Mutating a minibinder against a DUF4440 protein

The target was a DUF4440 domain-containing protein from Cytophagales.

Target sequence: MTAIQEVEQLERQRFAAQISKDYAVLEKIFADDLVYTHSNGHQDSKASYIASIRAGQSRYDQVDIEALSIRPYNDERTALVNGTVRIDLGPGPDGQPLTTRIKYAVVYIKNPQGWQLVLWHAQKQAS

Starting binder sequence: SAEELERKIPEKDRKMVREFAEKLLKRAPKMSTAQIRKSFSGFPLKQQLYIWQRVVDWFAGNQ

Modelled complex:
């Protein structure tokens, strides 16, 4: 597999694990020095982010990836990911959809054990 | 936007609805989407639209 294919697979596996609360997968993918900056500006470490999922504070009910760009650097030992996620919790009280979007950046670093995510940084988009 | 929807609520009711939404969002991490919808289903439609926008914005902000 190419670095782009490997990192795309991990990106999709990570979202799935966040939705299913698969902590073993999250513990493997997240680097110990992860900085997780939420779209509201709050920051977590790996430990505090995983704790927030256990507490129900951070959750994904679904993920709809609308755009995904993966750019390898440093002889395929670093990968920058830019993505857009569409959020839709179902129709509102008037029966109409309410959709919002998040743009984000992720950095993966390749270690001897494989790729690990060291940065999540998201920004809420105007609706 | 939530601000635009708030302006459609009669002024006398805005503070109460805003405070309700703030209290709801503090409980929201432990609620299903169905429970959240039910919690404000008794409000008039304009207030419900505002509260729902606040919920969606909160969910997006947590990502």
């Amino acid at each position: 597999m190419t670095a782009i294919q490997e990192v795309e697979q991990l990106e999709r596996q990570r979202f799935a694990a966040q939705i299913s609360k698969d902590y073993a997968v999250l513990e493997k993918i997240f680097a110990d020095d992860l900085v997780y900056t939420h779209s509201n500006g709050h920051q977590d470490s790996k430990a505090s982010y995983i704790a927030s999922i256990r507490a129900g504070q951070s959750r994904y009910d679904q993920v709809d990836i609308e755009a995904l760009s993966i750019r390898p650097y440093n002889d395929e030992r670093t990968a920058l990911v830019n993505g857009t996620v569409r959020i839709d919790l179902g129709p509102g009280p008037d029966g109409q959809p309410l959709t919002t979007r998040i743009k984000y950046a992720v950095v993966y670093i390749k270690n001897p054990q494989g790729w690990q995510l060291v940065l999540w940084h998201a920004q809420k988009q105007a609706s | 936007s939530a601000e635009e929807l708030e302006r459609k609520i009669p002024e006398k009711d805005r503070k109460m609805v805003r405070e309700f939404a703030e209290k709801l969002l503090k409980r929201a991490p432990k609620m299903s989407t169905a429970q959240i919808r039910k919690s404000f289903s008794g409000f008039p439609l304009k207030q419900q639209l505002y509260i729902w926008q606040r919920v969606v914005d909160w969910f997006a902000g947590n990502q």

All structures and binding outcomes described here were predicted by computation, and none was measured.

The first mutant combined V56Q and A60G in the binder's fourth helix. V56 had packed against target L98, and the A60 backbone had hydrogen bonded to target S39. With both mutations introduced, predicted affinity fell sharply. No reliable pose emerged. Either lost nonpolar packing or a more flexible helix could have been responsible.

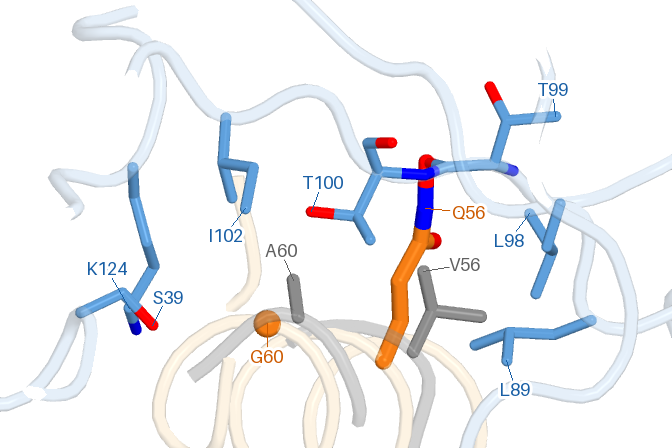
V56Q and A60G near target S39 and L98, with old side chains gray, new ones orange and target residues blue. The close-ups each come from a single predicted structure, whose polar contacts are dashed; the description keeps to bonds found in a majority of the models.

The next mutant paired P29A, in a loop, with L45K, in the fourth helix. P29 had rested on target G56 and Q57, and L45 on target P93 and D94. Against the starting design, this mutant was predicted to bind far more weakly. A29 kept only G56, and K45 only D94, so reduced packing at either site may have contributed.

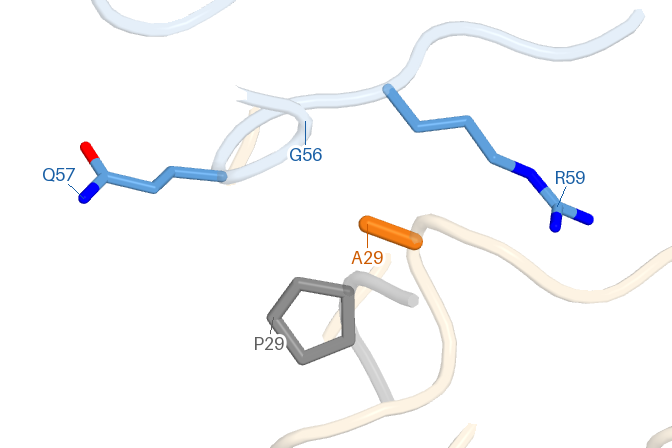
P29A beside target G56, Q57 and R59.

S32W and G61S came together. Loop residue S32 had grazed target R59, while the backbone of G61, in the fourth helix, had hydrogen bonded to target S39 and N40. The pair was predicted to bind much worse, and its placement was uncertain. Added bulk at either position may have crowded the interface.

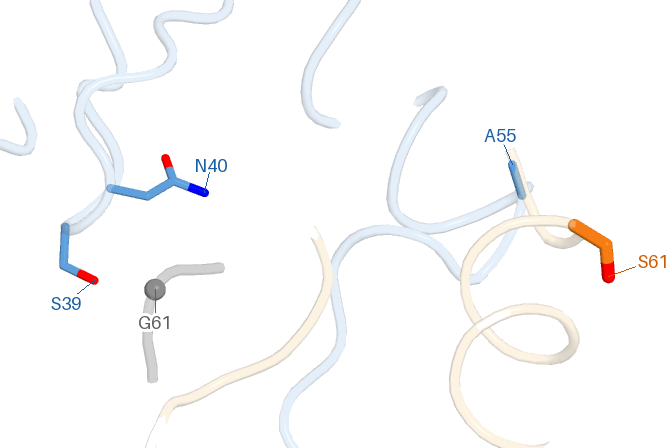
G61S, laid onto the earlier design's pose, near target S39 and N40.

K30R altered a loop residue that only brushed target A55. According to the model, it likely had little effect on binding. R30 made no lasting contact, which suggested that this position mattered little, although binder W52 lost its packing on target L98. The mutation was not kept.

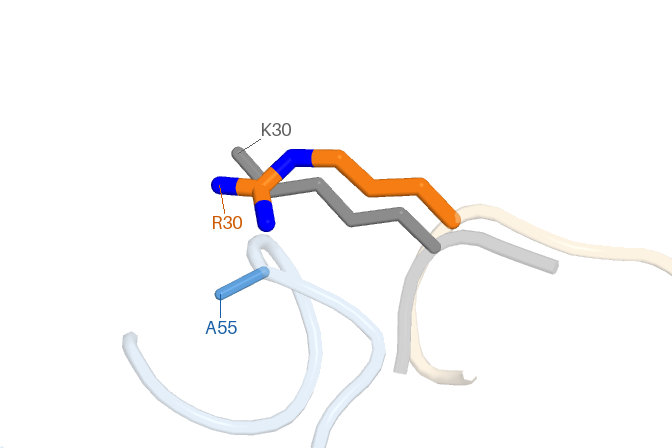
K30R near target A55.

N62K changed the end of the fourth helix, where the N62 backbone had hydrogen bonded to target H38. With lysine introduced, predicted affinity fell. K62 preserved that bond and added packing on target Q57, so the contacts did not explain the decline.

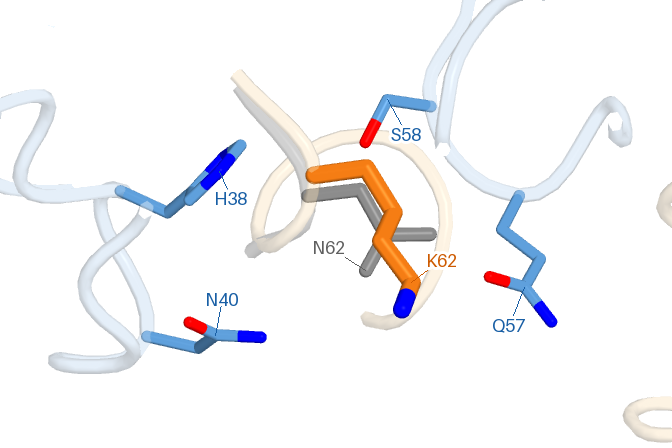
N62K among target H38, N40 and Q57.

N62F was combined with Q63E. Beside N62 and its bond to target H38, the terminal Q63 had hydrogen bonded through its backbone to target Y36 and W120, and through its side chain to target Y60 and the R59 backbone. It had also packed on target Y60 and I102. The double mutant was predicted to bind far more weakly and had no dependable pose. Burying a charge at 63 might have been costly, but the two effects could not be separated.

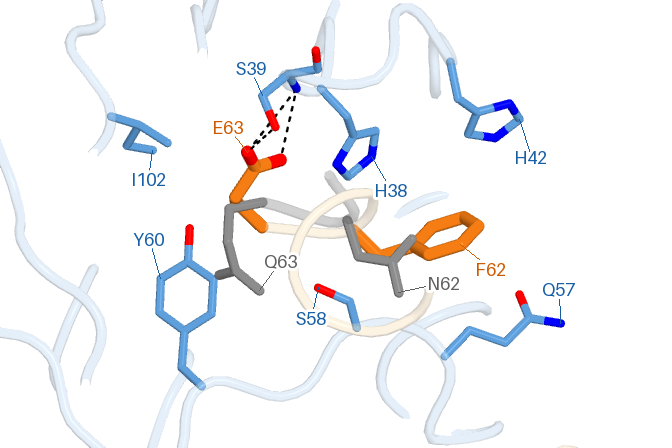
N62F and Q63E near target H38, Y60 and I102.

R37M, in the third helix, replaced an arginine that had hydrogen bonded to the backbone of target L89 and P91. Compared with the starting design, it was predicted to bind worse. M37 packed on target G92 and P93 instead. The exposed backbone of this target loop apparently favored a hydrogen bond donor over a nonpolar neighbor.

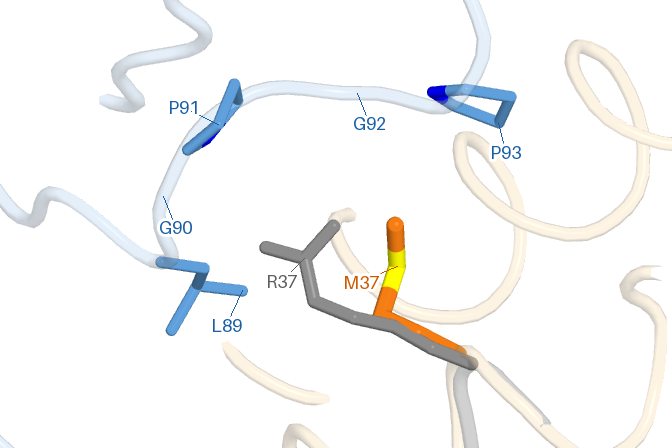
R37M beside the target loop from L89 to P93.

Q63H changed the terminal glutamine alone, with its side-chain bonds to target R59 and Y60. The model indicated that it likely diminished binding greatly. H63 kept the backbone bonds and packing and reached target I87, but lost both side-chain bonds, while binder W52 left target L98. The little extra packing probably could not repay those losses.

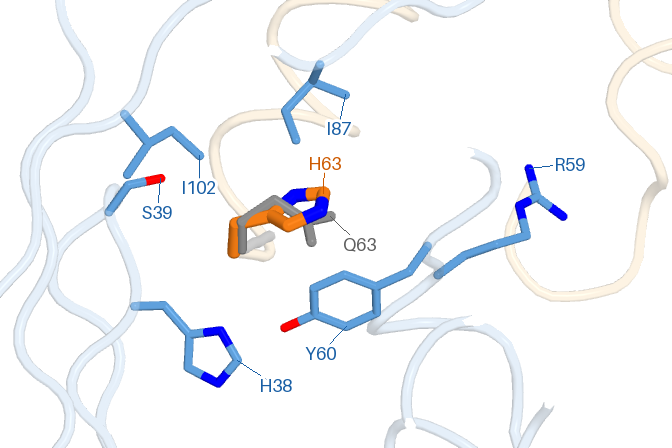
Q63H near target R59, Y60, I87 and I102.

N62F was then tested alone at the position bonded to target H38. With it introduced, predicted affinity dropped steeply. F62 retained the bond, both it and binder F59 packed on target Q57, and binder G61 gained a backbone bond to target S39. These gains did not account for the result, though a large nonpolar ring may have suited the polar surroundings poorly.

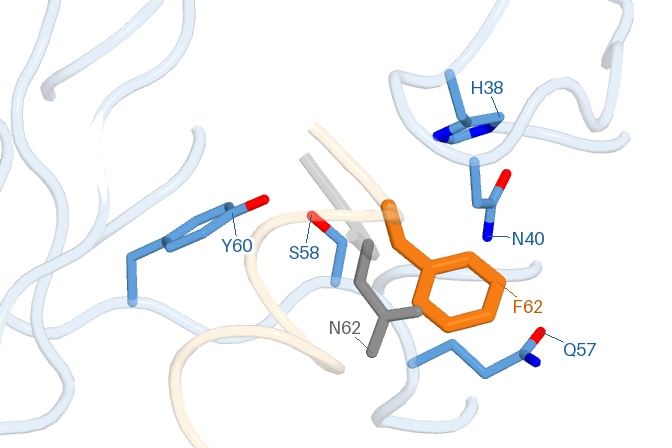
N62F among target H38, N40 and Q57.

L45F enlarged the leucine lying against target P93 and D94. This mutant was predicted to bind much more weakly than the starting design. F45 touched the same two residues, leaving the cause unclear. Perhaps leucine's shape fitted the loop more closely.

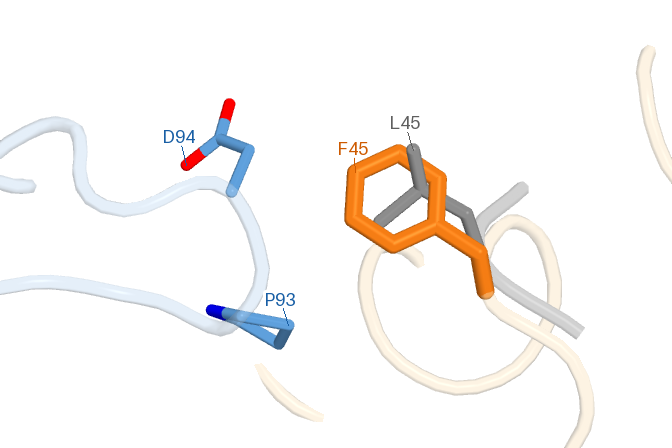
L45F against target P93 and D94.

T33P, at the start of the third helix, replaced a threonine in slight contact with target R59, D61 and L89. It was predicted to bind about as well as the starting design. P33 packed on target L89, and binder F40 reached target P93. Proline is often tolerated in a helix's first turn, but the added contacts brought no clear benefit, and it was not kept.

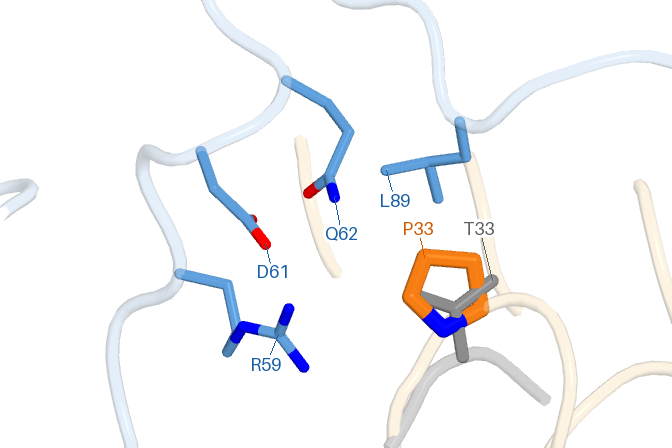
T33P near target R59, D61 and L89.

M31S was paired with D57Y. The backbone of loop residue M31 had hydrogen bonded to target R59, and D57, in the fourth helix, had lightly touched target K124. In the model, the pair likely weakened binding severely, and no trustworthy pose was found. Losing either methionine's bulk or the negative charge near K124 might have mattered.

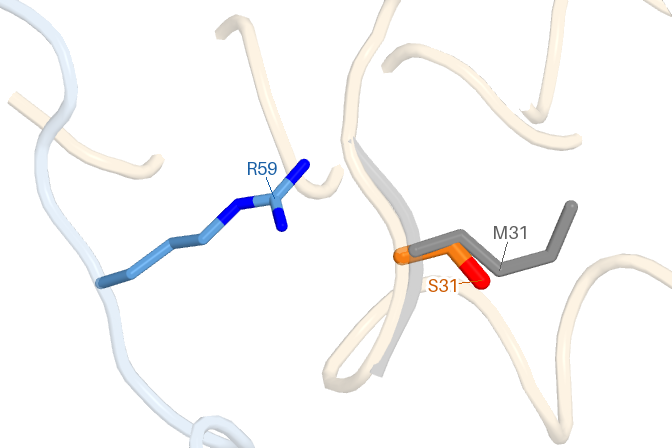
M31S, laid onto the earlier design's pose, near target R59.

V56A shortened the valine that packed on target L98. With this mutation alone, predicted affinity fell sharply, and the binder could not be placed reliably. Taken with the earlier mutant containing V56Q, this suggested a need for valine's nonpolar bulk.

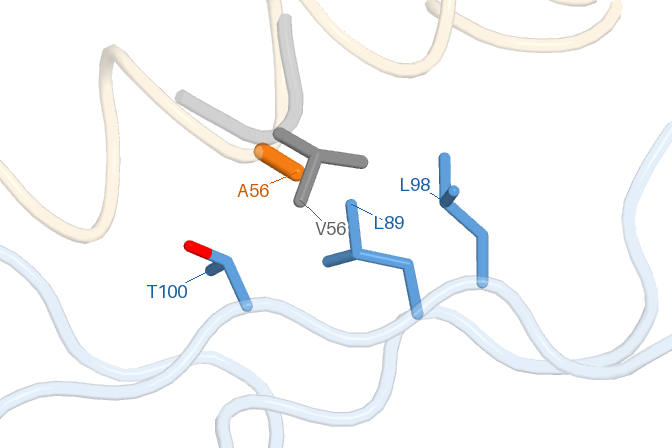
V56A near target L89, L98 and T100.

N62L put leucine at the position whose backbone bonded to target H38. The mutant was predicted to bind far more weakly than the starting design. That bond survived, but binder R37 lost its bond to target L89. As with phenylalanine, a nonpolar side chain seemed ill suited here.

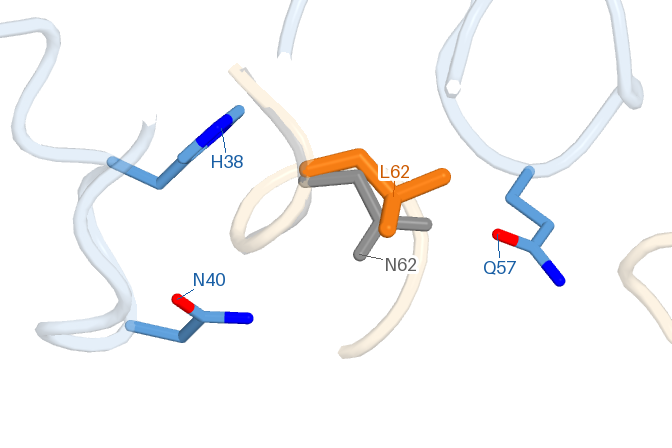
N62L among target H38, N40 and Q57.

Q63W replaced the glutamine that bonded to target R59 and Y60 and packed on Y60 and I102. Compared with the starting design, it was predicted to bind better, and it became the best design so far. W63 gave up the side-chain bonds but kept the backbone bonds to target Y36 and W120, and packed against target F15, Q18, I19, Y60, V63, I87 and I102. Binder N62 also gained a bond to the target R59 backbone and packing on Y60. Tryptophan probably filled a largely hydrophobic pocket that histidine had been too small to exploit.

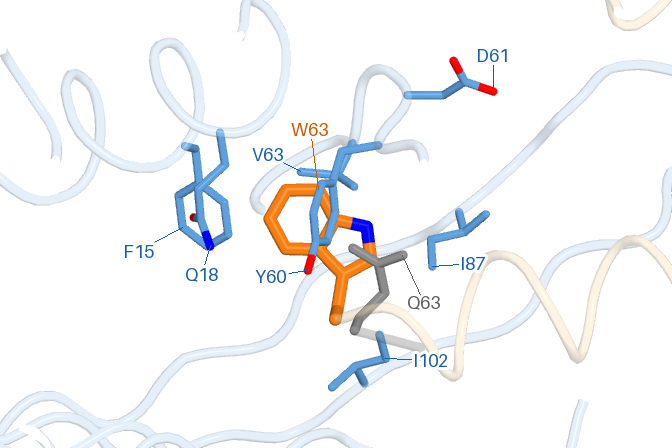
Q63W among target F15, Q18, Y60, V63, I87 and I102.

K15E and T33F were added to that design. K15, in the second helix, had no lasting target contact, and T33 now hydrogen bonded to target R59. The model suggested that the pair likely enhanced binding, and both were carried forward. E15 remained out of contact, while F33 packed on target R59 and L89. Binder F59 gained target I87, and W63 gained target V85 and W120 but lost Q18. Binder W52 and V56 lost target L98 and T100, respectively. The new aromatic packing was a plausible cause, but neither mutation was tested alone.

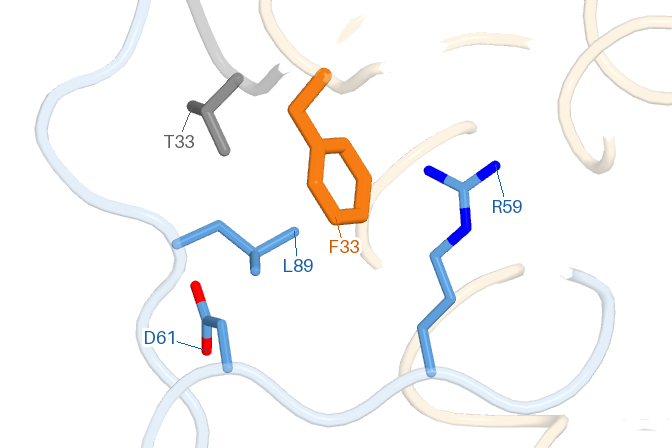
T33F near target R59, D61 and L89.

P29N replaced the loop proline, which packed on target G56 and Q57 and now also bonded through its backbone to target R59. With asparagine introduced, predicted affinity fell below that of the best design so far. N29 packed on G56 and bonded to its backbone but lost Q57 and R59, and binder W63 lost target W120. Proline's rigid ring may have held the loop in position.

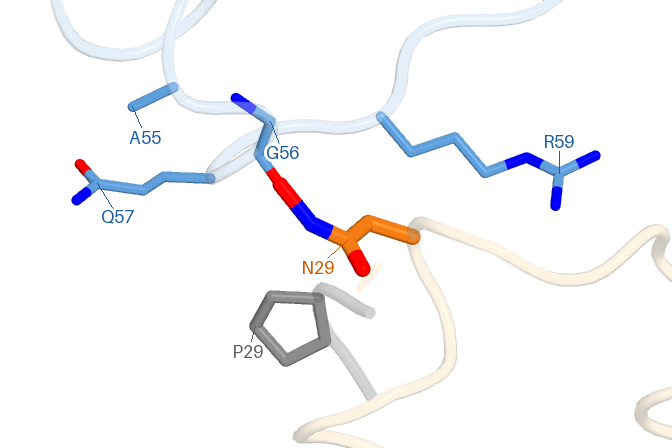
P29N beside target G56, Q57 and R59.

N62Q lengthened the asparagine, which by then bonded to target H38 and the Q57 backbone and packed on Q57. The mutant was predicted to bind more weakly than the best design so far. Q62 kept H38 but traded Q57 for target Y60. Binder F33 and F59 lost target R59, and W63 lost target V85. Even one extra methylene seemed to disturb the neighboring packing.

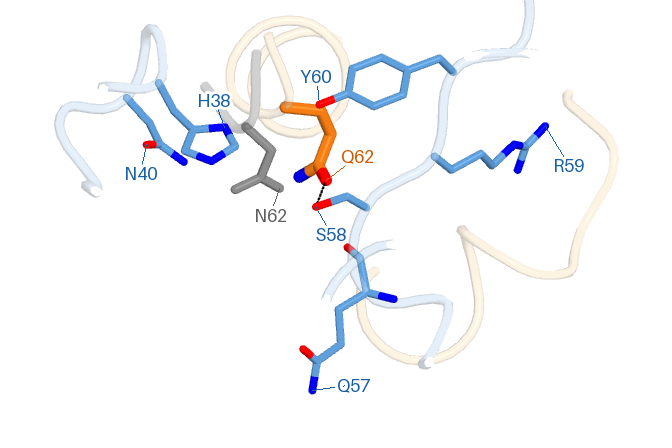
N62Q near target H38, Q57 and Y60.

F59Y added a hydroxyl to the fourth-helix ring that packed on target R59, Y60, I87 and L89. It was predicted to bind better than the best design so far and was kept. Y59 retained all that packing and hydrogen bonded to the target D61 backbone. Binder W63 gained a bond to the target R59 backbone but lost packing on F15 and W120. The hydroxyl probably helped by adding a polar anchor without sacrificing the ring's fit.

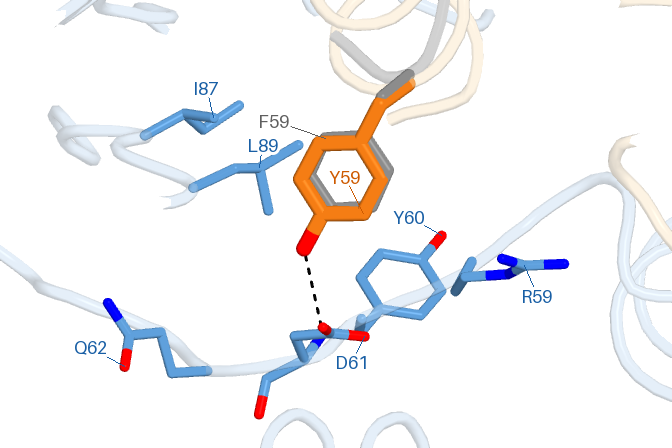
F59Y among target R59, Y60, D61, I87 and L89.

This mutant, carrying K15E, T33F, F59Y and Q63W, was the best overall. It had a confidently modelled interface and was predicted to bind far better than the starting design.

Final binder sequence: SAEELERKIPEKDREMVREFAEKLLKRAPKMSFAQIRKSFSGFPLKQQLYIWQRVVDWYAGNW

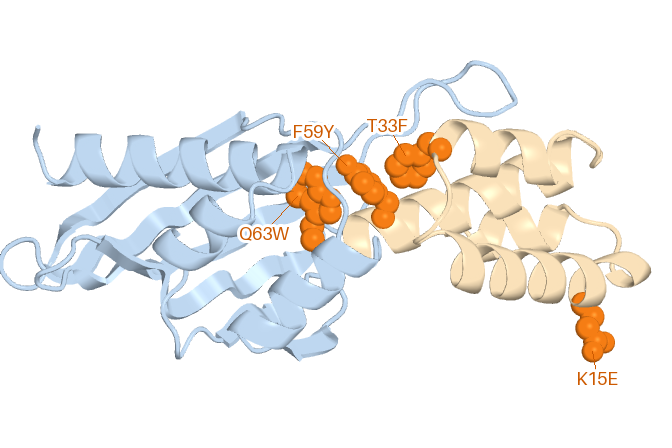
The final complex, with the target pale blue, the binder pale orange and side chains that differ from the start as orange spheres.

For this target, the predictions favored an interface centered on the binder's C-terminal end. Position 63 was best as tryptophan, filling the pocket around target Y60, V63, V85, I87 and I102, and position 59 as tyrosine, combining packing with a bond to the target D61 backbone. Binder residues 60 to 62 supplied backbone bonds to target H38, S39 and N40, with the short, polar asparagine preferred at 62.

Along the target segment from L89 to L98, the predictions favored a hydrogen-bonding arginine at binder position 37, leucine at 45 and valine at 56, accompanied by packing from binder L49 and W52. Near target G56 to R59, they favored proline at 29 and, with less certainty, phenylalanine at 33. They argued against longer or nonpolar side chains at 62, histidine at 63, phenylalanine at 45, methionine at 37, asparagine at 29 and alanine at 56.